Designing a nanobody against a CopG family ribbon-helix-helix protein

The target was a CopG family ribbon-helix-helix protein from Alphaproteobacteria, possibly a single domain of it.

Target sequence: MTSSIRDNQKPKRGRPPTGGRGQMIGVRLQPDQLAALDAWIEAQGERLSRPEALRRILATALER

Starting nanobody, numbered sequentially rather than by an antibody scheme: QVQLQESGGGLVQAGGSLKLSCTASGLTDDIISMGWFRQIARKKREFVASIEYRSGRTNYLDSVKGRFIISRDDAKNTLYLQMNSLKPEDTAVYYCAALEVTIRGTRLSLSMYWGQGTQVTVSS

Predicted starting complex, target first:
Amino acid sequence: MTSSIRDNQKPKRGRPPTGGRGQMIGVRLQPDQLAALDAWIEAQGERLSRPEALRRILATALER
Amino acid sequence: QVQLQESGGGLVQAGGSLKLSCTASGLTDDIISMGWFRQIARKKREFVASIEYRSGRTNYLDSVKGRFIISRDDAKNTLYLQMNSLKPEDTAVYYCAALEVTIRGTRLSLSMYWGQGTQVTVSS
Repeated sequence: MTSSIRDNQKPKRGRPPTGGRGQMIGVRLQPDQLAALDAWIEAQGERLSRPEALRRILATALER
Repeated sequence: QVQLQESGGGLVQAGGSLKLSCTASGLTDDIISMGWFRQIARKKREFVASIEYRSGRTNYLDSVKGRFIISRDDAKNTLYLQMNSLKPEDTAVYYCAALEVTIRGTRLSLSMYWGQGTQVTVSS
């Protein structure tokens, strides 16, 4: 969900973090891919959900 | 294909130091992170330290923070783990790992590569 153009009337809190909103998609991971994702999450030193971790990995890969 | 080989393990007295090396071949620009994990006897493999390739950001297991330092030498394709103030609890097989993320057309692929491990034994 992107910001609303007509949002003069929205008393919303601040904008969610970049990459926290958007269109929903489903992702199926093979067992070895899921294991790699979980190892990467452990290496981040913070509590990340699998969807958030995937978003960060995608952002990093696309910076190229 | 990415291949990793660890070295530098051995026997050391408590309070001592060791420096582990991980020589990598086949690394591509798609490697986003490298790190070290360890297998303590009768326990699950656990994360030790990592370095993110583009940012240089590092992360450490809390119990090794301040004692272990991860670094890399890109010219030699080598990842290091400097281990200081070693404790008997650090005794384990240490594994080098690399995460590759590729996007080819519409396909996203995640691959974790592992070395064979190097034994570190810390005597009291």

Nothing was measured here; every structure and outcome came from computational prediction.

The first design combined Y53R in the nanobody's CDR2 with I103R in CDR3. The bottom line was poorer predicted binding. Both substitutions put a positive charge in place of a largely nonpolar side chain, but neither this design nor the start could be placed reliably on the target, so no contact explained the decline. The start remained the running best.

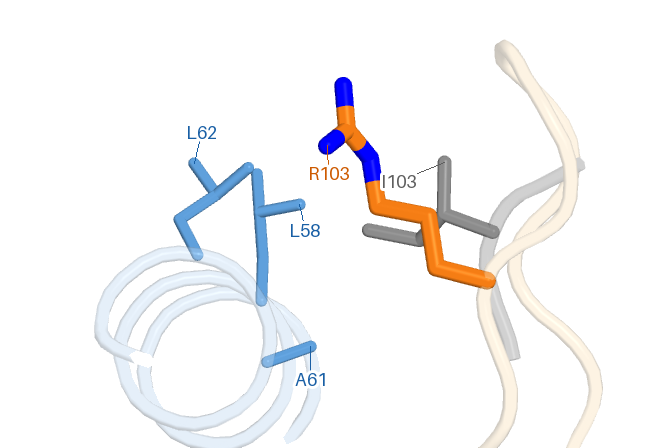
I103R near target L58, A61 and L62, with the old side chain gray, the new one orange and target residues blue. Dashes in these pictures mark polar contacts in a single prediction; the text follows the consensus of the predictions, so the two can differ.

I32Y in CDR1, together with R54K in CDR2, seemed to diminish predicted affinity. The first introduced an aromatic ring, and the second kept a positive charge on a different side chain. The binding arrangement was again too uncertain to interpret, and both were dropped.

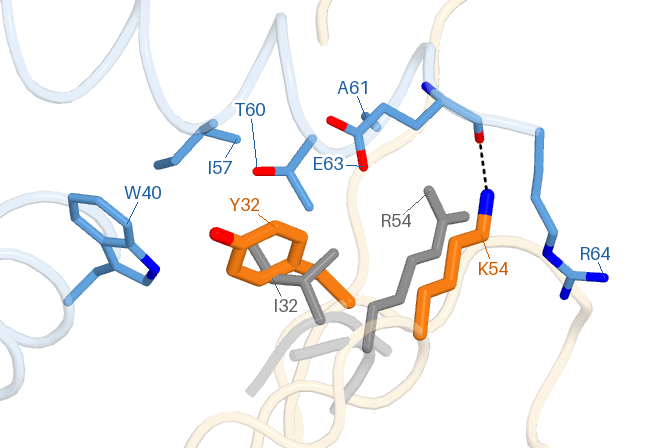
R54K and I32Y with target W40, I57, T60, A61, E63 and R64.

Under I32L in CDR1 and L99F in CDR3, predicted binding was far better. A credible complex now emerged, with the nanobody's L32 against target T60 and its F99 nestled among the helical target residues A36, W40 and I57. A broad, nonpolar ring plausibly suited that hydrophobic patch better than leucine, although the two substitutions could not be credited separately. This design became the running best.

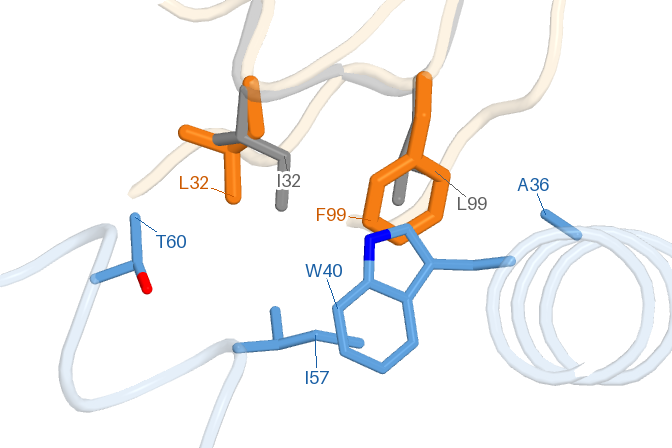
L99F and I32L with target A36, W40, I57 and T60.

The variant carrying L32I in CDR1, with S111T and M112R in CDR3, was predicted to bind far less avidly than the running best. Previously, L32 had rested on target T60, S111 had grazed target A36, and M112 had covered target A36 and A39. Now the complex lost its definition. A charged arginine over two alanines was one suspect, and the return to isoleucine at 32 another. None was kept.

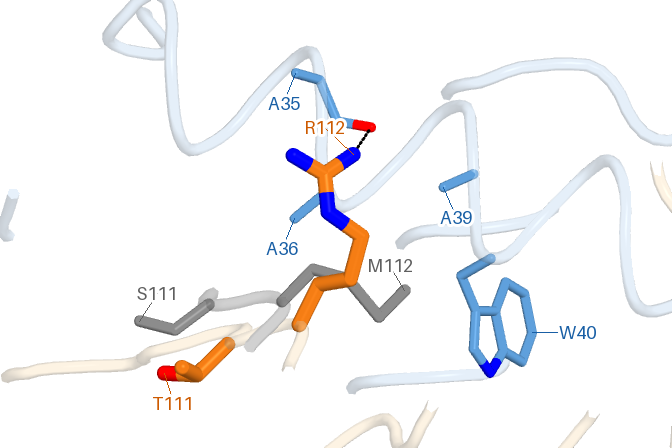
M112R and S111T with target A35, A36, A39 and W40.

With D30N in CDR1 and R57S in CDR2, binding was predicted to be comparable. The nanobody's D30 had formed a salt bridge with target R64, which neutral asparagine only brushed. Serine at 57 lost the arginine's hydrogen bond to target Q44. Neither polar interaction therefore looked essential, and the running best stood.

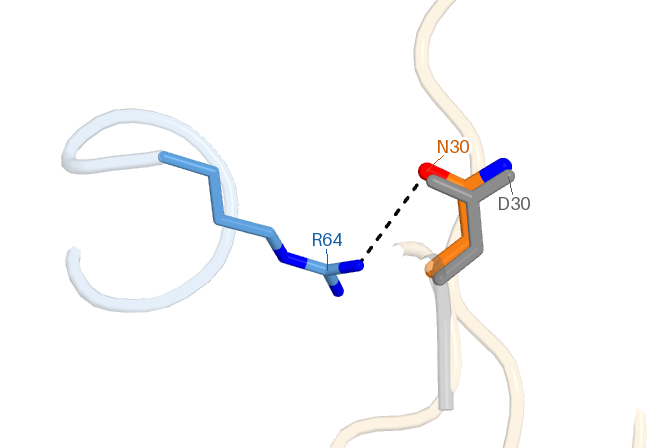
D30N beside target R64.

For S111T with M112Y, the bottom line was essentially unchanged predicted binding. Threonine skimmed target A36 just as serine had. Tyrosine preserved methionine's contacts with target A36 and A39 and also reached W40. There was evidently room for a ring here, but the pair offered no advantage and was not adopted.

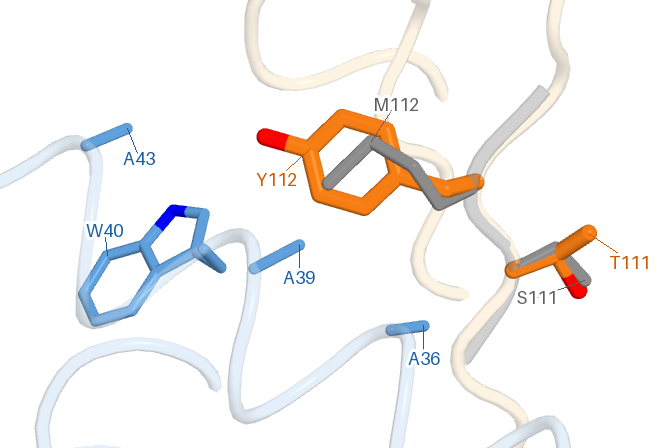
M112Y and S111T with target A36, A39, W40 and A43.

L110P and M112F, both in CDR3, seemed to diminish modelled affinity sharply. L110 had leaned on target L29, and M112 on target A36 and A39, but the variant had no dependable placement. Since the similar tyrosine had been tolerated at 112, proline was the likelier culprit: it restricts the backbone and cannot reach as far as leucine. Both were discarded.

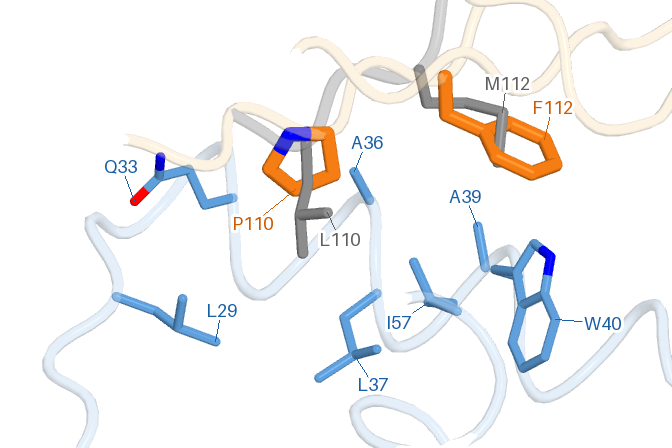
M112F and L110P with target L29, Q33, A36, L37, A39, W40 and I57.

Under R54T in CDR2 and S109A in CDR3, predicted binding was about the same. The nanobody's R54 had made a salt bridge and a backbone hydrogen bond with target E63 while lying against R64. Threonine retained only a glancing contact with R64. Position 109 stayed at the fringe of target Q33. The E63 interactions appeared dispensable, perhaps because water competes well for exposed charges. The running best was unchanged.

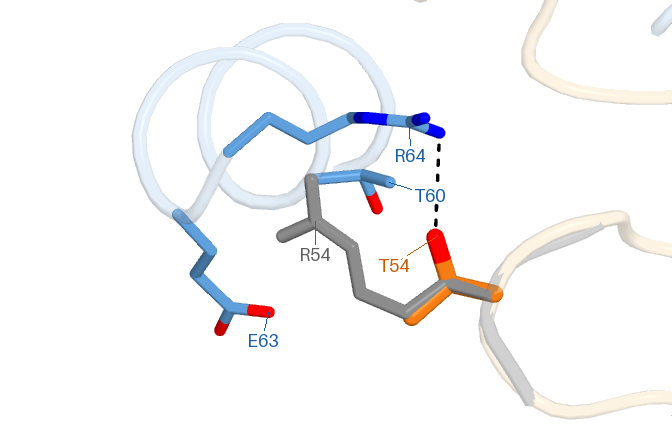
R54T with target T60, E63 and R64.

The variant with D30E in CDR1 and I103A in CDR3 was expected to bind less avidly than the running best. Glutamate kept the salt bridge to target R64 and added packing and a backbone hydrogen bond there. Alanine, however, gave up isoleucine's contacts with target A61 and L62. Losing that hydrophobic cover could explain the decline, though glutamate might have contributed. The pair was rejected.

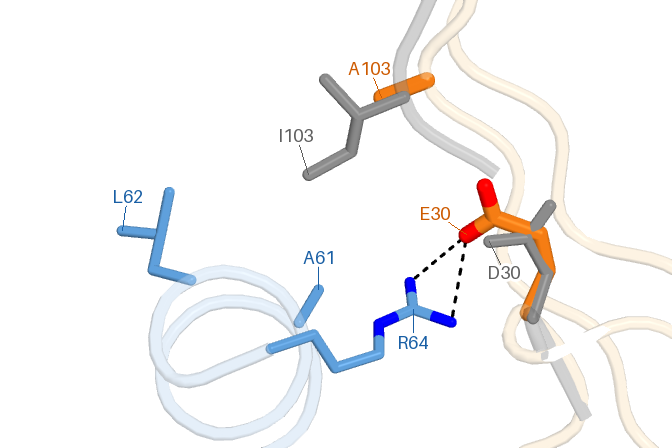
D30E and I103A with target A61, L62 and R64.

When S50A in CDR2 was combined with S111T, binding was predicted to be better. S50 had hydrogen-bonded to the backbone of target A43, whereas alanine merely brushed that residue. Position 111 remained in light contact with target A36. These contacts did not explain the gain. Threonine had already appeared in a neutral design, which hinted at S50A without isolating it. Both were carried forward in the new running best.

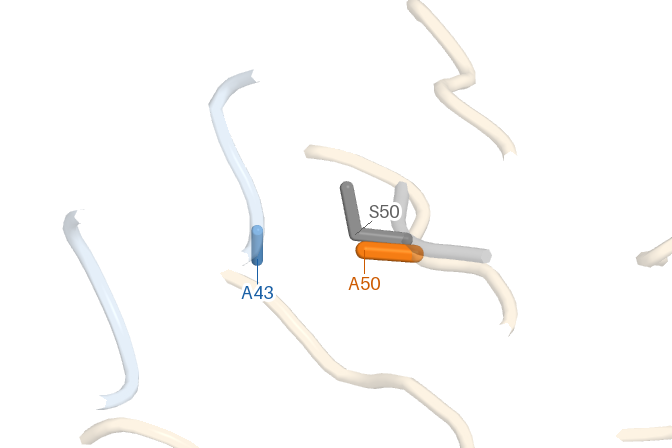
S50A beside target A43.

The bottom line on F99M with T111Y, both in CDR3, was much poorer predicted binding. Methionine still met target A36 and W40 but lost phenylalanine's contact with I57. Tyrosine at 111 found no lasting partner, where threonine had grazed target A36. The nanobody's L32 gained contact with target W40, but the flexible methionine probably filled the patch less well than a ring. Neither substitution was retained.

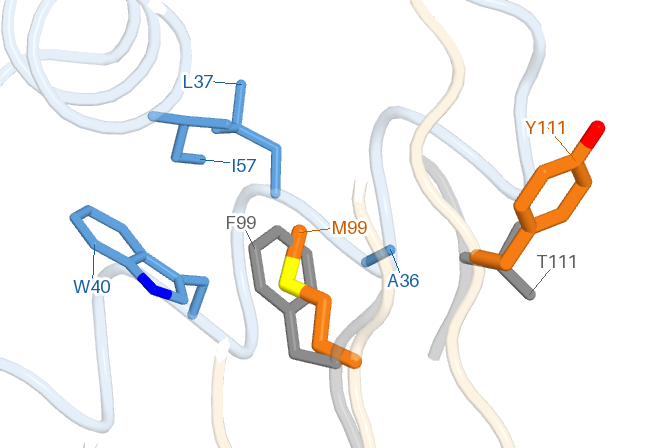
F99M and T111Y with target A36, L37, W40 and I57.

Together, D30W in CDR1, R54E in CDR2 and V101I in CDR3 seemed to weaken predicted affinity greatly. In the running best, D30 had engaged target R64 through a salt bridge, packing and a backbone hydrogen bond; tryptophan scarcely reached it. Position 54 lost its faint contact with the same residue. Isoleucine at 101 kept target I57 and added A61, but lacked valine's backbone hydrogen bond to R64, while the nanobody's I103 left target L62. The added bulk may have displaced the loops from this end of the target. All were dropped.

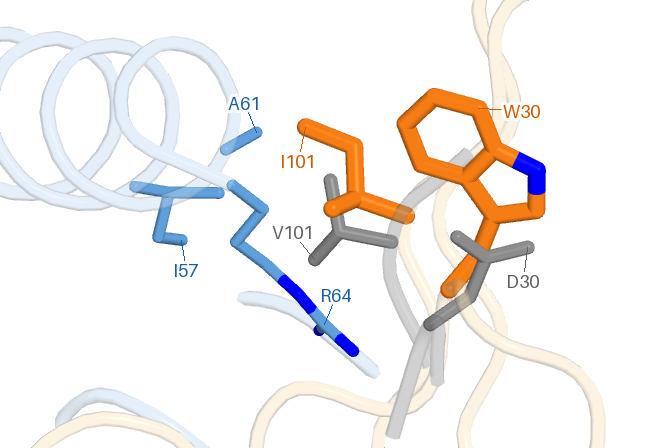
V101I and D30W with target I57, A61 and R64.

Under F99Q and T111I, predicted binding was far worse. The ring's contacts with target A36, W40 and I57, and threonine's light touch on A36, gave way to an unresolved complex. Glutamine's polar amide would be costly to bury in that hydrophobic patch, although isoleucine at 111 could have shared the blame. The running best held.

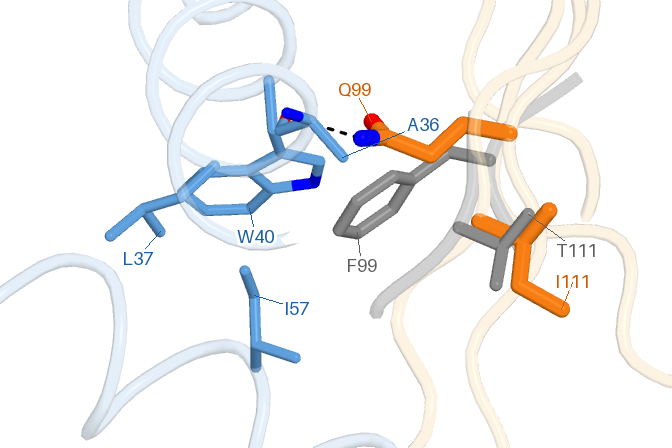
F99Q and T111I with target A36, L37, W40 and I57.

The D30E and M112L variant was predicted to bind less avidly than the running best. Glutamate kept only the backbone hydrogen bond to target R64. M112 had spanned target A36, A39 and W40, but the shorter, branched leucine reached only A36. Other nanobody residues shifted too: F99 exchanged target A36 and I57 for A39, L108 lost its backbone hydrogen bond to target Q33, and L32 and V101 picked up target I57 and A61, respectively. This suggested a less favorable seating of the whole interface, and the pair was set aside.

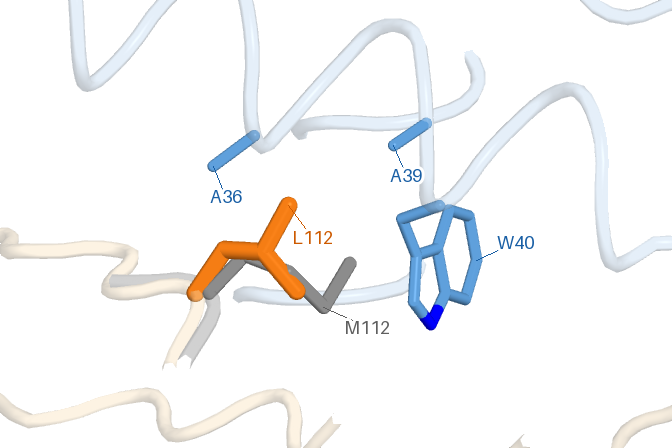
M112L with target A36, A39 and W40.

With R57K in CDR2 and L110F in CDR3, binding was expected to be poorer. Lysine lost the hydrogen bond to target Q44. Phenylalanine kept leucine's contacts with target L29, Q33 and L37 and extended to target L54, while the nanobody's R54 settled against the like-charged target R64. The Q44 bond had been lost before at no evident cost, so crowding by the ring was a possible, unproven cause. Neither was kept.

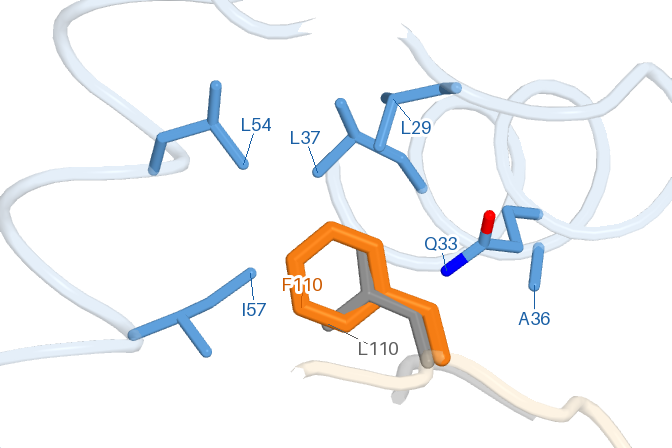
L110F with target L29, Q33, A36, L37, L54 and I57.

For D30N in CDR1, Y53V in CDR2 and T102I in CDR3, the bottom line was improved predicted binding. Asparagine traded aspartate's close engagement of target R64 for a passing contact. Positions 53 and 102 made no persistent contact before or after. Elsewhere, the nanobody's I103 gained target L58, and its R54 lay against target R64 despite their like charges. An indirect effect on loop shape might have improved hydrophobic packing, but no single substitution could take the credit. All three entered the running best.

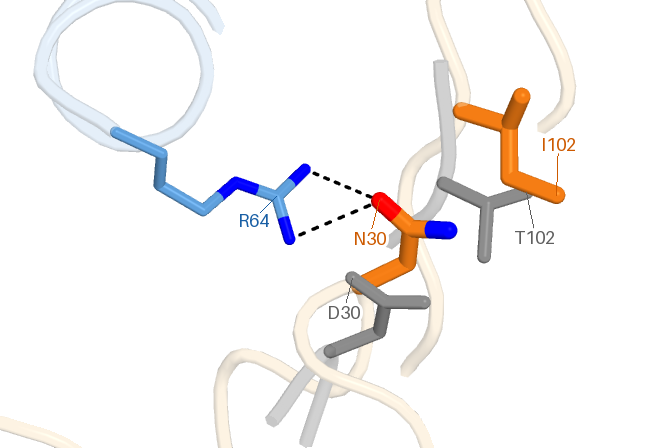
D30N and T102I, with target R64.

F99V with M112Y seemed to diminish predicted affinity severely. F99 had covered target A36, W40 and I57, and M112 target A36 and A39; the variant could no longer be positioned with confidence. Because tyrosine at 112 had been tolerated earlier, the likely cause was valine, too small to replace the ring. Both were rejected.

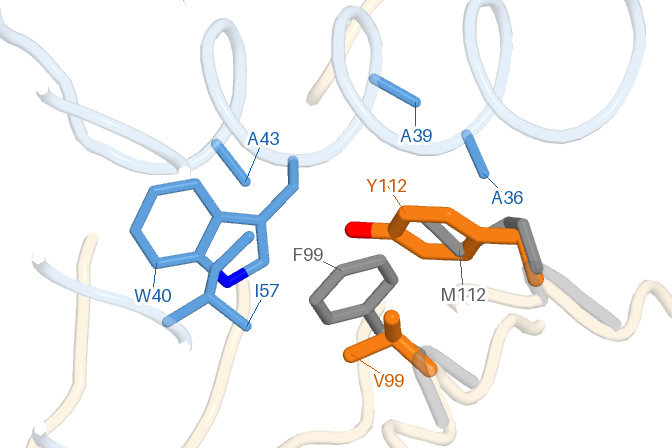
M112Y and F99V with target A36, A39, W40, A43 and I57.

The best design overall carried D30N, I32L, S50A, Y53V, L99F, T102I and S111T. It was predicted to bind far better than the start, with moderate confidence in the modelled interface.

Final nanobody: QVQLQESGGGLVQAGGSLKLSCTASGLTDNILSMGWFRQIARKKREFVAAIEVRSGRTNYLDSVKGRFIISRDDAKNTLYLQMNSLKPEDTAVYYCAAFEVIIRGTRLSLTMYWGQGTQVTVSS

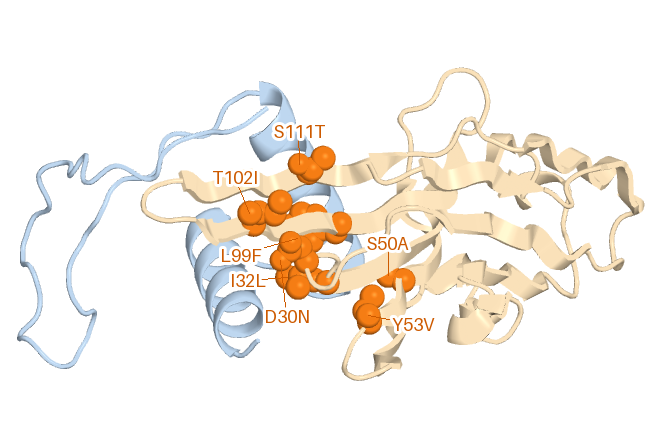
The final complex, with the target pale blue, the nanobody pale orange and side chains that differ from the start as orange spheres.

The predictions favored a largely hydrophobic CDR3 laid across the target's helices. Phenylalanine at nanobody position 99, against target A36, W40 and I57, looked central: every design replacing it fared far worse, although each carried another substitution. Around it, the models favored valine at 101 against target I57, isoleucine at 103 against target L58 and L62, leucine at 110 against target L29 and Q33, and methionine, or possibly tyrosine, at 112 over target A36 and A39. In CDR1, leucine at 32 suited target T60 and R64.

In the final model, the nanobody's T106 and L108 also paired with the backbone of target I5 and S3, and its framework residues F37 and F47 supported the stretch from target A39 to A43. Small side chains were favored at nanobody positions 50 and 111, while salt bridges to target E63 and R64 appeared optional. With the caution that substitutions were never tested singly, the predictions argued against smaller or polar residues at 99, alanine or arginine at 103, proline or phenylalanine at 110, arginine or leucine at 112, and glutamate or tryptophan at 30.